# Reshaping a minibinder's interface with phosphoribosyl-ATP pyrophosphatase

The binder covers a largely helical surface of phosphoribosyl-ATP pyrophosphatase from Candidatus Portiera aleyrodidarum, where aliphatic and aromatic side chains lie among charged ones, many of them lysines.

Target sequence: MDKVLDKLFLILQNRKHSDHKKSYVSSLYKKGIKQILKKINEETNELIIAIKNFKENKYKDKFLRYEIIKETADLWFHTLICISFLDILHTEIVEELSKRLNISGFEEKNNRISF

Starting binder, 73 residues with three helices: MSEEEIQEYEEKIERLLAILEEYDPELAEDFRGLYELAKENPETLPFLAGVLHTVKDEAMELAAEEEAAEENN

Folding the sequences together gives this model.
Amino acid sequence: MDKVLDKLFLILQNRKHSDHKKSYVSSLYKKGIKQILKKINEETNELIIAIKNFKENKYKDKFLRYEIIKETADLWFHTLICISFLDILHTEIVEELSKRLNISGFEEKNNRISF
Amino acid sequence: MSEEEIQEYEEKIERLLAILEEYDPELAEDFRGLYELAKENPETLPFLAGVLHTVKDEAMELAAEEEAAEENN
């Protein structure tokens, strides 16, 4: 398990019950799911733009590459806030991805044989 | 990652933390703890830098909104 992801999620969870009016994370929880979804939509659009710009540069510009990293981190960050708001653990997401890795190559070949 | 890439991200993160500390010192303290973990796993530094960019920008925007509201009162 990535210890950094675990600690980040804990930081976000602790802000669900915070009374700090000047904290972005706490203010987002207070505004609720509609605002959280709005941020996810915005960050998705920014990521798409960043990828298109990098593609138009034929995948070569180092600064455009960093923009993709930044916008992907933004999107992941806001999706973590969203699942925290819904009382879903980040480990549930990691477990789902782990299942798909175990199934992807060898199990697909074996499952072709039909039982 | 090269040592040069690691140093570039660490310098960037340290600057972002210093800015965040001016606007949301409690969250900056939390992210300093996260940064110490990230230094042990340098492949996570780009992700942390991206999150800190967002958190720093949003903290600055929130402060600007509060200053505007106080001036109108």
């Amino acid at each position: 398990m990535d210890k950094v992801l675990d600690k980040l999620f804990l930081i976000l969870q602790n802000r669900k019950h915070s009374d700090h009016k000047k904290s972005y994370v706490s203010s987002l929880y207070k505004k609720g799911i509609k605002q959280i979804l709005k941020k996810i939509n915005e960050e998705t659009n920014e990521l798409i733009i960043a990828i298109k710009n990098f593609k138009e540069n034929k995948y070569k510009d180092k600064f455009l590459r960093y923009e993709i990293i930044k916008e992907t981190a933004d999107l992941w960050f806001h999706t973590l806030i969203c699942i925290s708001f819904l009382d879903i653990l980040h480990t549930e997401i990691v477990e789902e991805l782990s299942k798909r890795l175990n199934i992807s190559g060898f199990e697909e070949k074996n499952n072709r044989i039909s039982f | 990652m090269s040592e040069e890439e690691i140093q570039e991200y660490e310098e960037k993160i340290e600057r972002l933390l210093a800015i965040l500390e001016e606007y949301d010192p409690e969250l900056a303290e939390d992210f300093r703890g996260l940064y110490e973990l990230a230094k042990e796993n340098p492949e996570t530094l780009p992700f942390l830098a991206g999150v800190l960019h967002t958190v720093k920008d949003e903290a600055m925007e929130l402060a600007a909104e509060e200053e505007a509201a106080e001036e109108n009162n």

All structures and binding outcomes are computed by a predictive model rather than measured. Each candidate alters the template, meaning the best design so far, and its changes carry forward only if it becomes the new template. Residues belong to the binder unless marked as the target's.

## Helix 3 and target Tyr24

The first candidate is Glu26Asp+Leu62His. Glu26 in helix 2 grazes target Arg15, while Leu62 in helix 3 rests on target Lys22 and Ser23. The pair yields a binder predicted to grip more firmly, and it becomes the template. His62 hydrogen-bonds to the backbone of target His20 and Lys21 and reaches target Tyr24, although Asp24 loses its salt bridge to target Arg15. The histidine's bonds plausibly help, but neither change is tested alone.

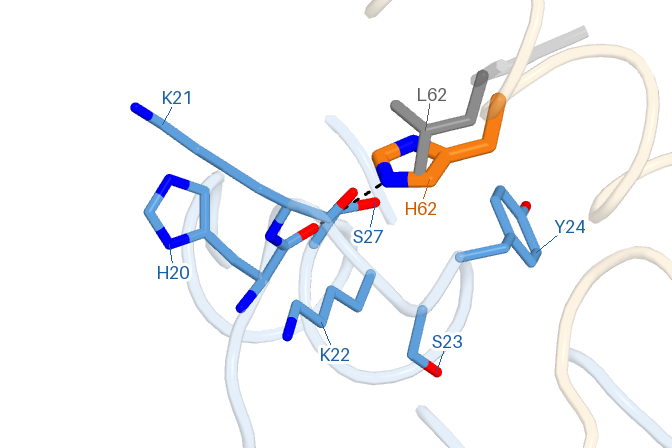
Leu62His beside target His20, Lys21 and Tyr24, with the old side chain gray, the new one orange and target residues blue. Dashes in these pictures mark polar contacts in a single prediction; the text follows the consensus of the predictions, so the two can differ.

Thr54Tyr+Glu66Tyr replaces helix 3 residues that touch target Asp74 and Phe77, and target Lys21, respectively. Predicted binding goes down. Tyr54 adds hydrogen bonds to target Tyr24 and His78, and the binder's Tyr66 keeps the lysine contact. The added bonds may not repay the cost of accommodating a large ring at position 54.

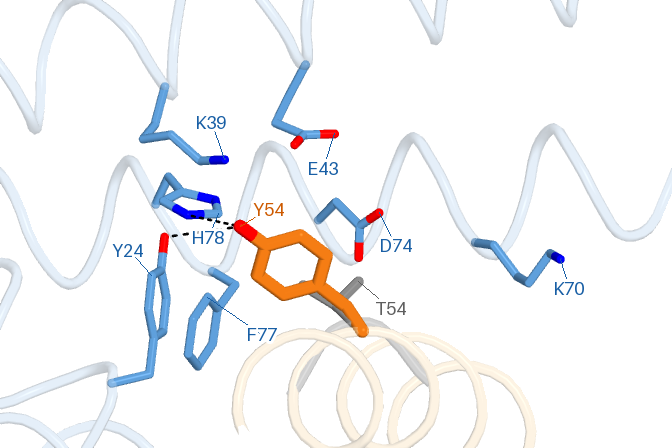
Thr54Tyr among target Tyr24, Asp74, Phe77 and His78.

Lys12Ile+Glu58Leu removes two charges: Lys12 in helix 1 lies against target Tyr66, and Glu58 in helix 3 touches target Tyr24 and pairs with target Lys39. Given these changes, the binder is expected to bind worse. Ile12 has no stable partner, and Leu58 keeps only the tyrosine contact. The lost packing and salt bridge probably outweigh any relief of repulsion from target Glu43.

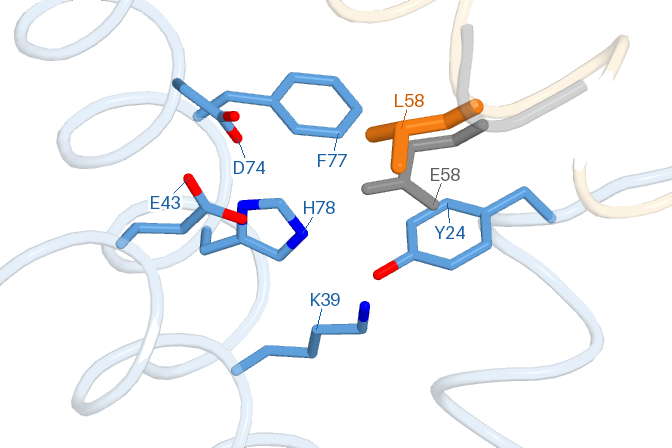
Glu58Leu near target Tyr24, Lys39 and Glu43.

## Target Tyr66 and the amino-terminal helix

Tyr9Gln+Ala49Ile alters residues in helices 1 and 3 that both contact target Tyr66. The variant is predicted to leave the binder less able to bind. Gln9 and Lys12 lose that ring, Ile49 only brushes it, and Pro46 leaves target Ile69, suggesting that the whole cluster loosens.

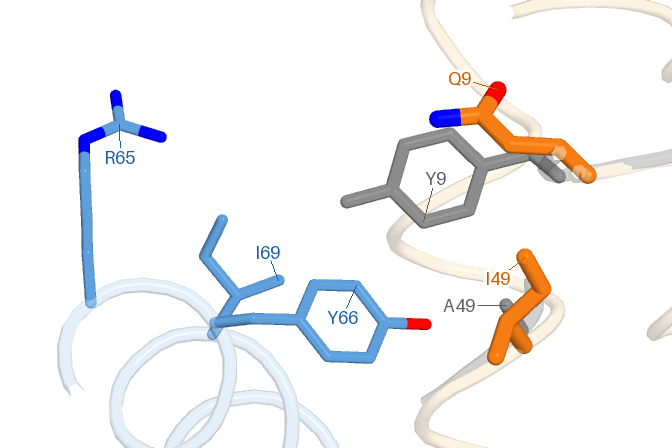
Tyr9Gln+Ala49Ile around target Tyr66 and Ile69.

Leu37Asp+Thr44Met changes a helix 2 leucine on target Lys7 and a helix 3 threonine on target Met1 and Val4. With both introduced, modelled affinity falls. Asp37 forms a salt bridge to target Lys7, but Met44 loses target Met1. An exposed ion pair may be a poor substitute for nonpolar packing here.

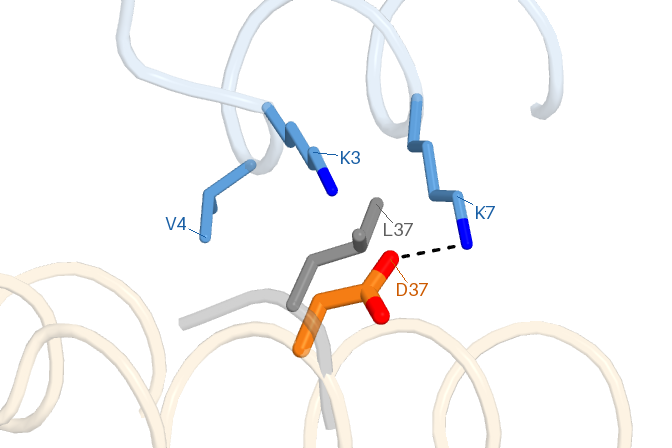
Leu37Asp beside target Lys3, Val4 and Lys7.

Lys12Met+Glu43Gly replaces the lysine on target Tyr66 and a helix 3 glutamate with no lasting target contact. The binder now binds about as before in the model, and the template stands. Met12 still covers the ring and Gly43 stays free, so a long, flexible chain may matter more than charge at position 12.

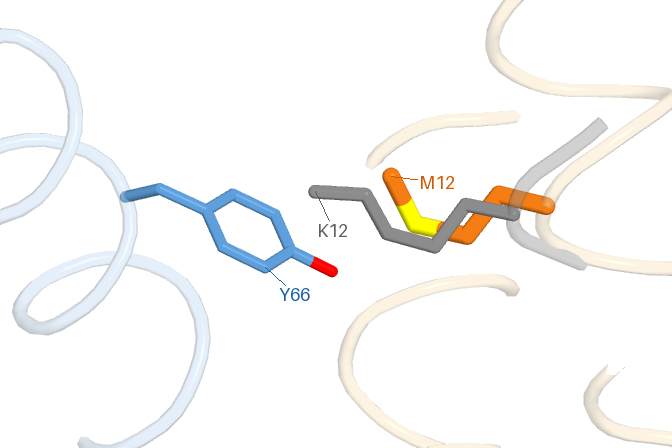
Lys12Met against target Tyr66.

## The middle of helix 3

Thr54Asn replaces the threonine lying on target Asp74 and Phe77. It yields a binder predicted to grip about as firmly, and is not kept. Asn54 hydrogen-bonds to target Asp74 but leaves the phenylalanine, while Val51 loses target Leu8. The polar gain and packing losses may cancel.

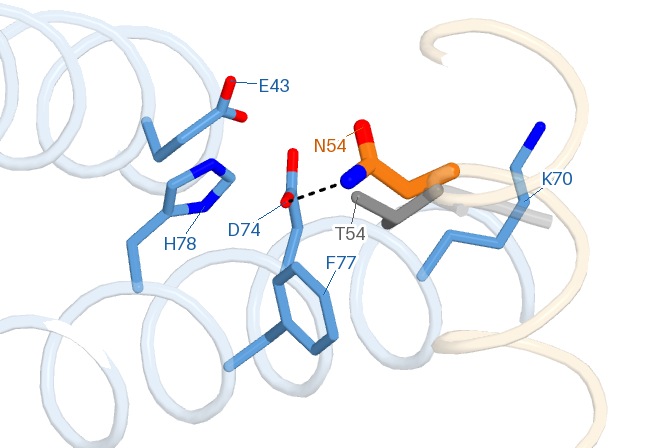
Thr54Asn near target Asp74 and Phe77.

His53Asp changes a residue resting on target Lys70. Predicted binding goes up, and this candidate becomes the template. Asp53 keeps that contact and hydrogen-bonds to target Tyr66, as does the Ala49 backbone, while Asp57 gains a salt bridge to target Lys70. A small acidic side chain seems well suited to a site offering both a hydroxyl donor and a positive charge.

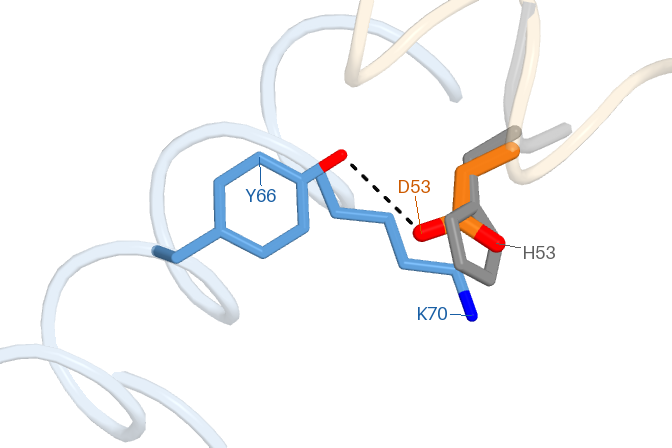
His53Asp beside target Tyr66 and Lys70.

Asp24Asn+Ala49Tyr+His62Val alters three hydrogen-bonding residues: loop residue Asp24 bonds to target Ser23, the Ala49 backbone to target Tyr66, and His62 to target His20 and Lys21. Given all three, the binder is expected to bind far worse. The model cannot place it reliably, so new contacts are unknown. Valine cannot make histidine's side-chain bonds, and tyrosine may crowd position 49.

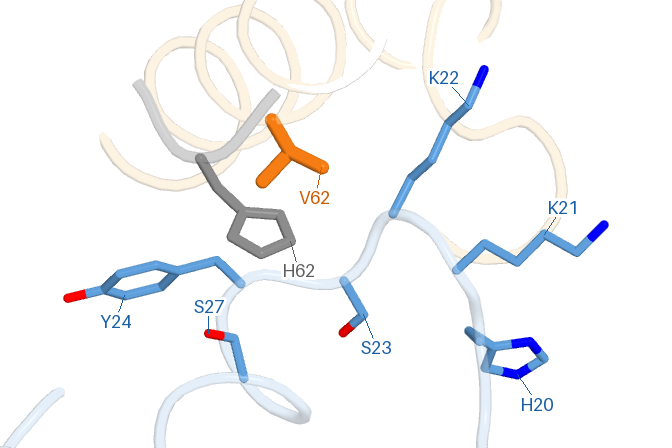
His62Val near target His20, Lys21 and Tyr24.

Ala49Val+Asp57Ser changes the alanine bonded to target Tyr66 and the aspartate paired with target Lys70. The variant is predicted to leave the binder less able to bind. Val49 touches the tyrosine, but Tyr9, Lys12 and Pro46 lose their packing, and Ser57 finds no partner. The missing salt bridge and branching at position 49 could both contribute.

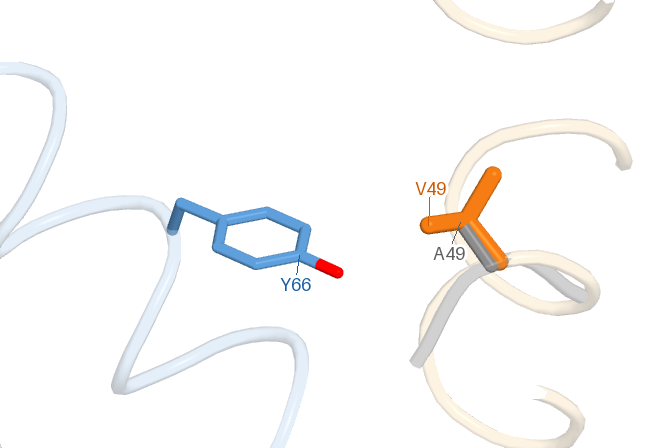
Ala49Val against target Tyr66.

## Helix 2 and the neighbouring helices

Phe31Trp+Leu34Met alters the nonpolar face of helix 2, where Phe31 meets target Leu8 and Leu34 fits among target Val4, Lys7, Leu8 and Ile11. With both introduced, modelled affinity falls sharply. No dependable bound arrangement emerges. Both replacements are hydrophobic, so this patch probably demands a particular shape as well.

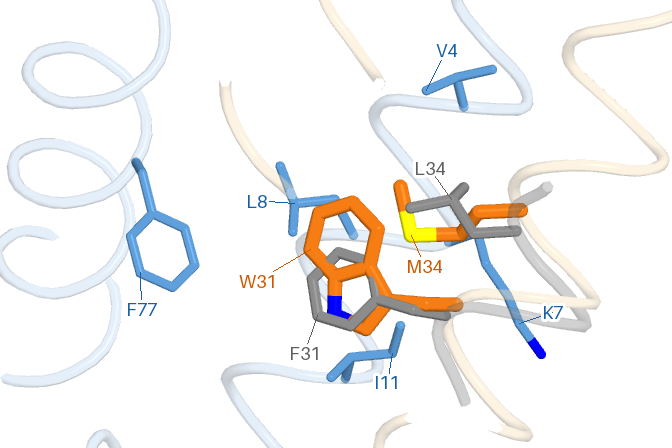
Phe31Trp+Leu34Met among target Val4, Lys7, Leu8 and Ile11.

In Asp26His+Leu37Thr+Gly50Leu, the original Asp26 bonds through its backbone to target Arg15, Leu37 contacts target Lys3, Val4 and Lys7, and Gly50 in helix 3 skims target Tyr66, Lys70 and Ala73. The binder now binds far less readily in the model. His26 keeps its bond and Thr37 bonds to target Lys7. Leu50 takes over target Ile69 from Pro46, while Tyr9 and Lys12 lose target Tyr66, suggesting that added bulk wedges the surfaces apart.

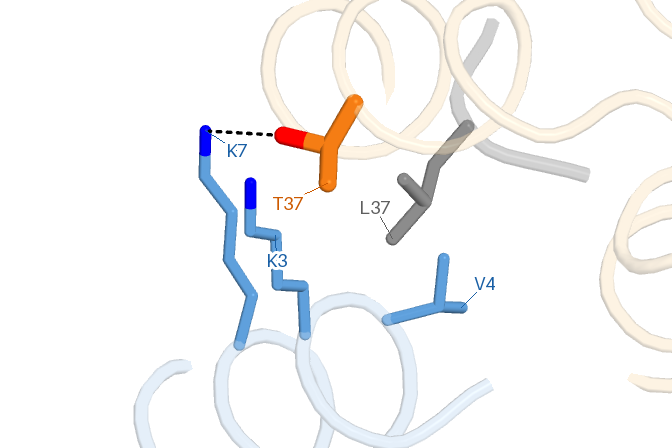
Leu37Thr beside target Lys3, Val4 and Lys7.

Glu8Leu+Asp53Trp replaces a helix 1 residue that grazes target Lys62 and the aspartate engaging target Tyr66 and Lys70. It yields a binder predicted to grip far less firmly. Leu8 makes no stable contact, and Trp53 still touches the target's Lys70, but both hydrogen bonds to the tyrosine and the Asp57 salt bridge vanish. Losing that network is the likeliest cause.

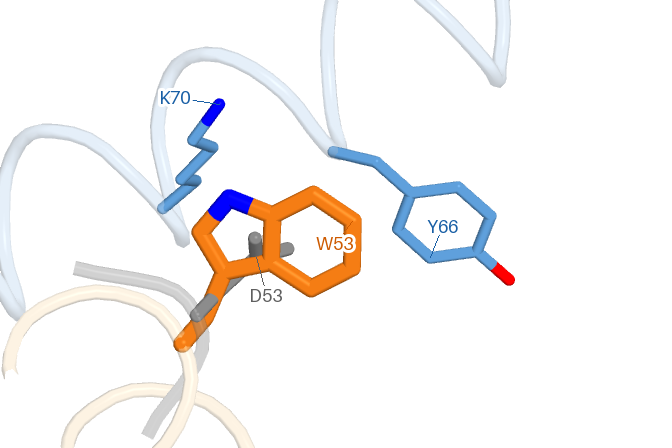
Asp53Trp beside target Tyr66 and Lys70.

## Along the length of helix 3

Glu66Gln neutralizes a residue lying against target Lys21. Predicted binding stays about level, and the template is unchanged. Gln66 keeps the contact, so charge appears dispensable here.

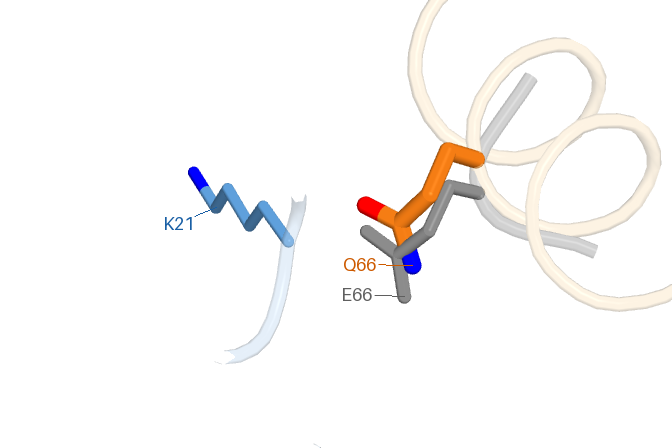
Glu66Gln beside target Lys21.

Glu43Gly+Thr54Asn combines two earlier changes; in the template, Glu43 has no stable partner and Thr54 touches target Asp74. Given both, the binder is expected to bind better, and it becomes the template. Gly43 remains free and Asn54 touches the same aspartate, so the contacts do not explain the gain. Both appeared in neutral candidates before His53Asp, so the pairing or the altered background may matter.

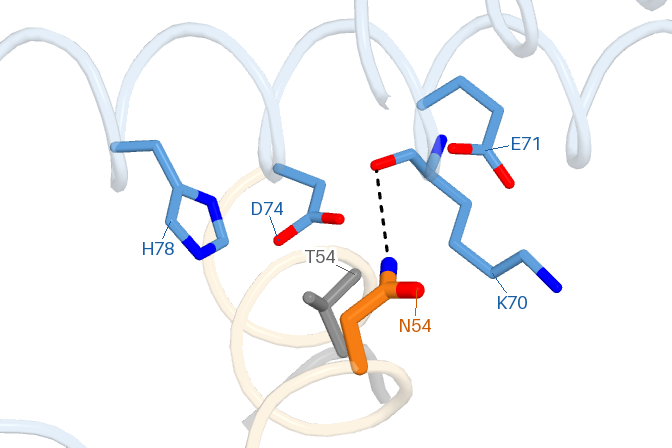
Thr54Asn near target Lys70, Glu71, Asp74 and His78.

Asn41Tyr+His62Thr changes a loop residue that brushes target Met1 and the histidine bonded to target His20 and Lys21. The variant is predicted to leave the binder less able to bind. Tyr41 bonds to target Lys3, but Phe47 loses target Met1, and Thr62 only skims target Ser23 and Tyr24. Threonine is probably too short to reach the target backbone.

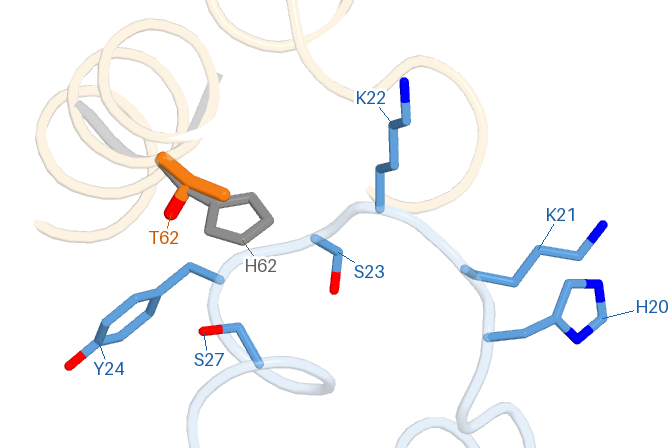
His62Thr near target His20, Lys21, Ser23 and Tyr24.

Glu4Lys+Gly50Ala+Asn54Leu alters an unengaged helix 1 residue, the glycine skimming target Tyr66, Lys70 and Ala73, and the asparagine on target Asp74. With these introduced, modelled affinity falls steeply. Leu54 reaches target Phe77 and His78, and Ala50 grazes more of the same helix, but Tyr9 and Lys12 lose target Tyr66 and Asp26 loses its bond to target Arg15. Even a methyl group may be too much at position 50, though its effect is not isolated.

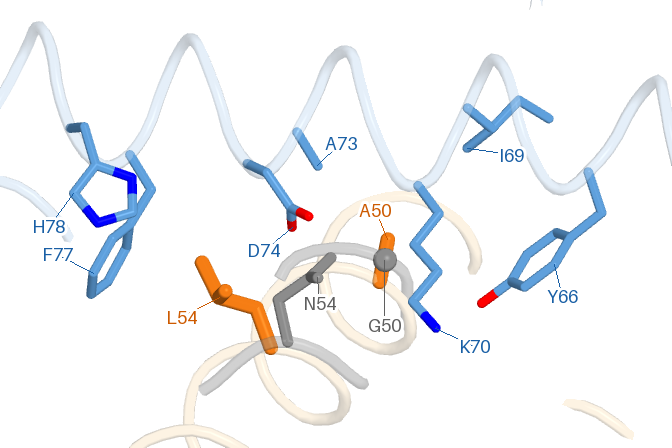
Gly50Ala+Asn54Leu along target Lys70, Ala73, Asp74 and Phe77.

## From target Arg15 to the amino terminus

Leu27Trp enlarges a helix 2 residue resting on target Arg15. The binder now binds far less readily in the model. Trp27 adds contacts with target Ile11, Val25 and Phe77, but the Asp26 backbone loses its bond to the arginine. The ring probably distorts the fit despite touching more of the target.

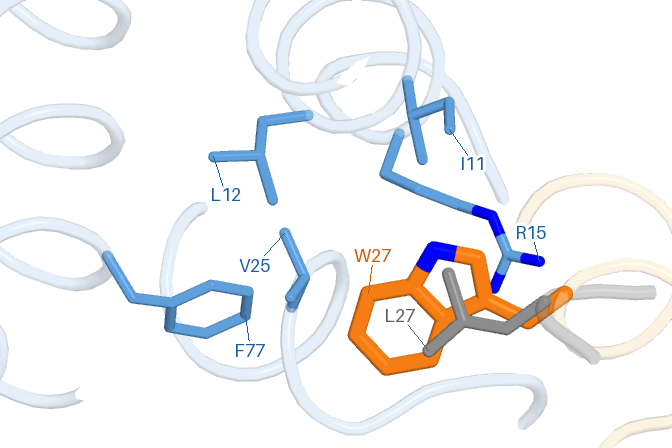
Leu27Trp among target Ile11, Arg15, Val25 and Phe77.

Leu37Val+Asn41Asp+Thr44Ser spans the junction of helices 2 and 3, where Leu37 touches target Lys7, Asn41 brushes target Met1, and Thr44 contacts target Met1 and Val4. It yields a binder predicted to grip more firmly, and becomes the template. Val37 shifts to target Lys3 and Val4, Asp41 bonds to the backbone of target Met1, Ser44 keeps both partners, and Asp24 regains its salt bridge to target Arg15. Together they may fit the target's amino terminus more closely.

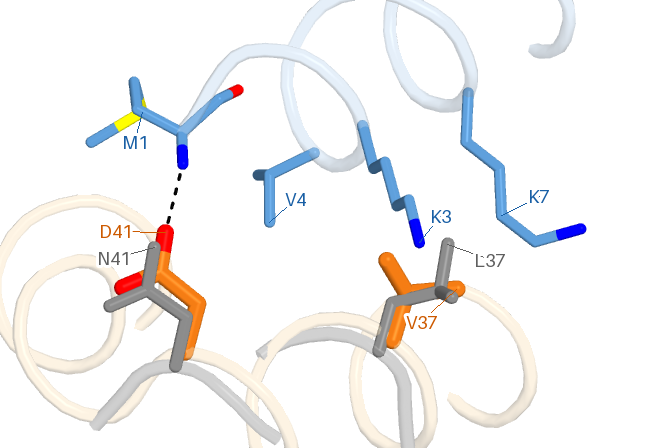
Leu37Val+Asn41Asp beside target Met1, Lys3, Val4 and Lys7.

## What the target asks of a binder

This last template is the best design overall, with a confidently modelled interface and far better predicted binding than the start. It carries Glu26Asp+Leu37Val+Asn41Asp+Glu43Gly+Thr44Ser+His53Asp+Thr54Asn+Leu62His.

Final sequence: MSEEEIQEYEEKIERLLAILEEYDPDLAEDFRGLYEVAKEDPGSLPFLAGVLDNVKDEAMEHAAEEEAAEENN

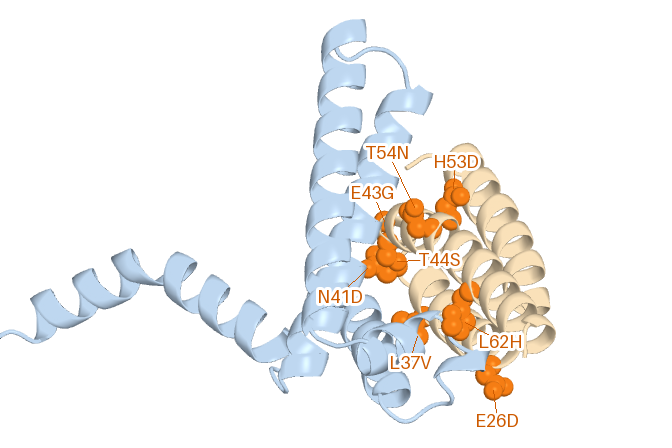
The final complex, with the target pale blue, the binder pale orange and side chains that differ from the start as orange spheres.

The predictions favor a closely fitted nonpolar centre: Phe31, Leu34 and Val37 on the target's first helix, Phe47 spanning target Leu8 and Trp76, and Val51 and Val55 on target Phe77. Tyr9 and a long, flexible side chain at position 12 cover target Tyr66.

Around this centre, they favor well-placed polar groups: Asp53 at target Tyr66 and Lys70, a compact polar residue at 54, Glu58 at target Lys39, acidic residues near target Arg15, and His62 and Asp41 bonding to the target backbone.

They disfavor tryptophan at 27 and, on the evidence of combined changes, bulk at 31, 53 and 54, anything larger than Ala49 or Gly50, polar residues at 37, and short branched ones at 62. Extra contacts from larger side chains tend to bring no predicted benefit when they displace existing ones.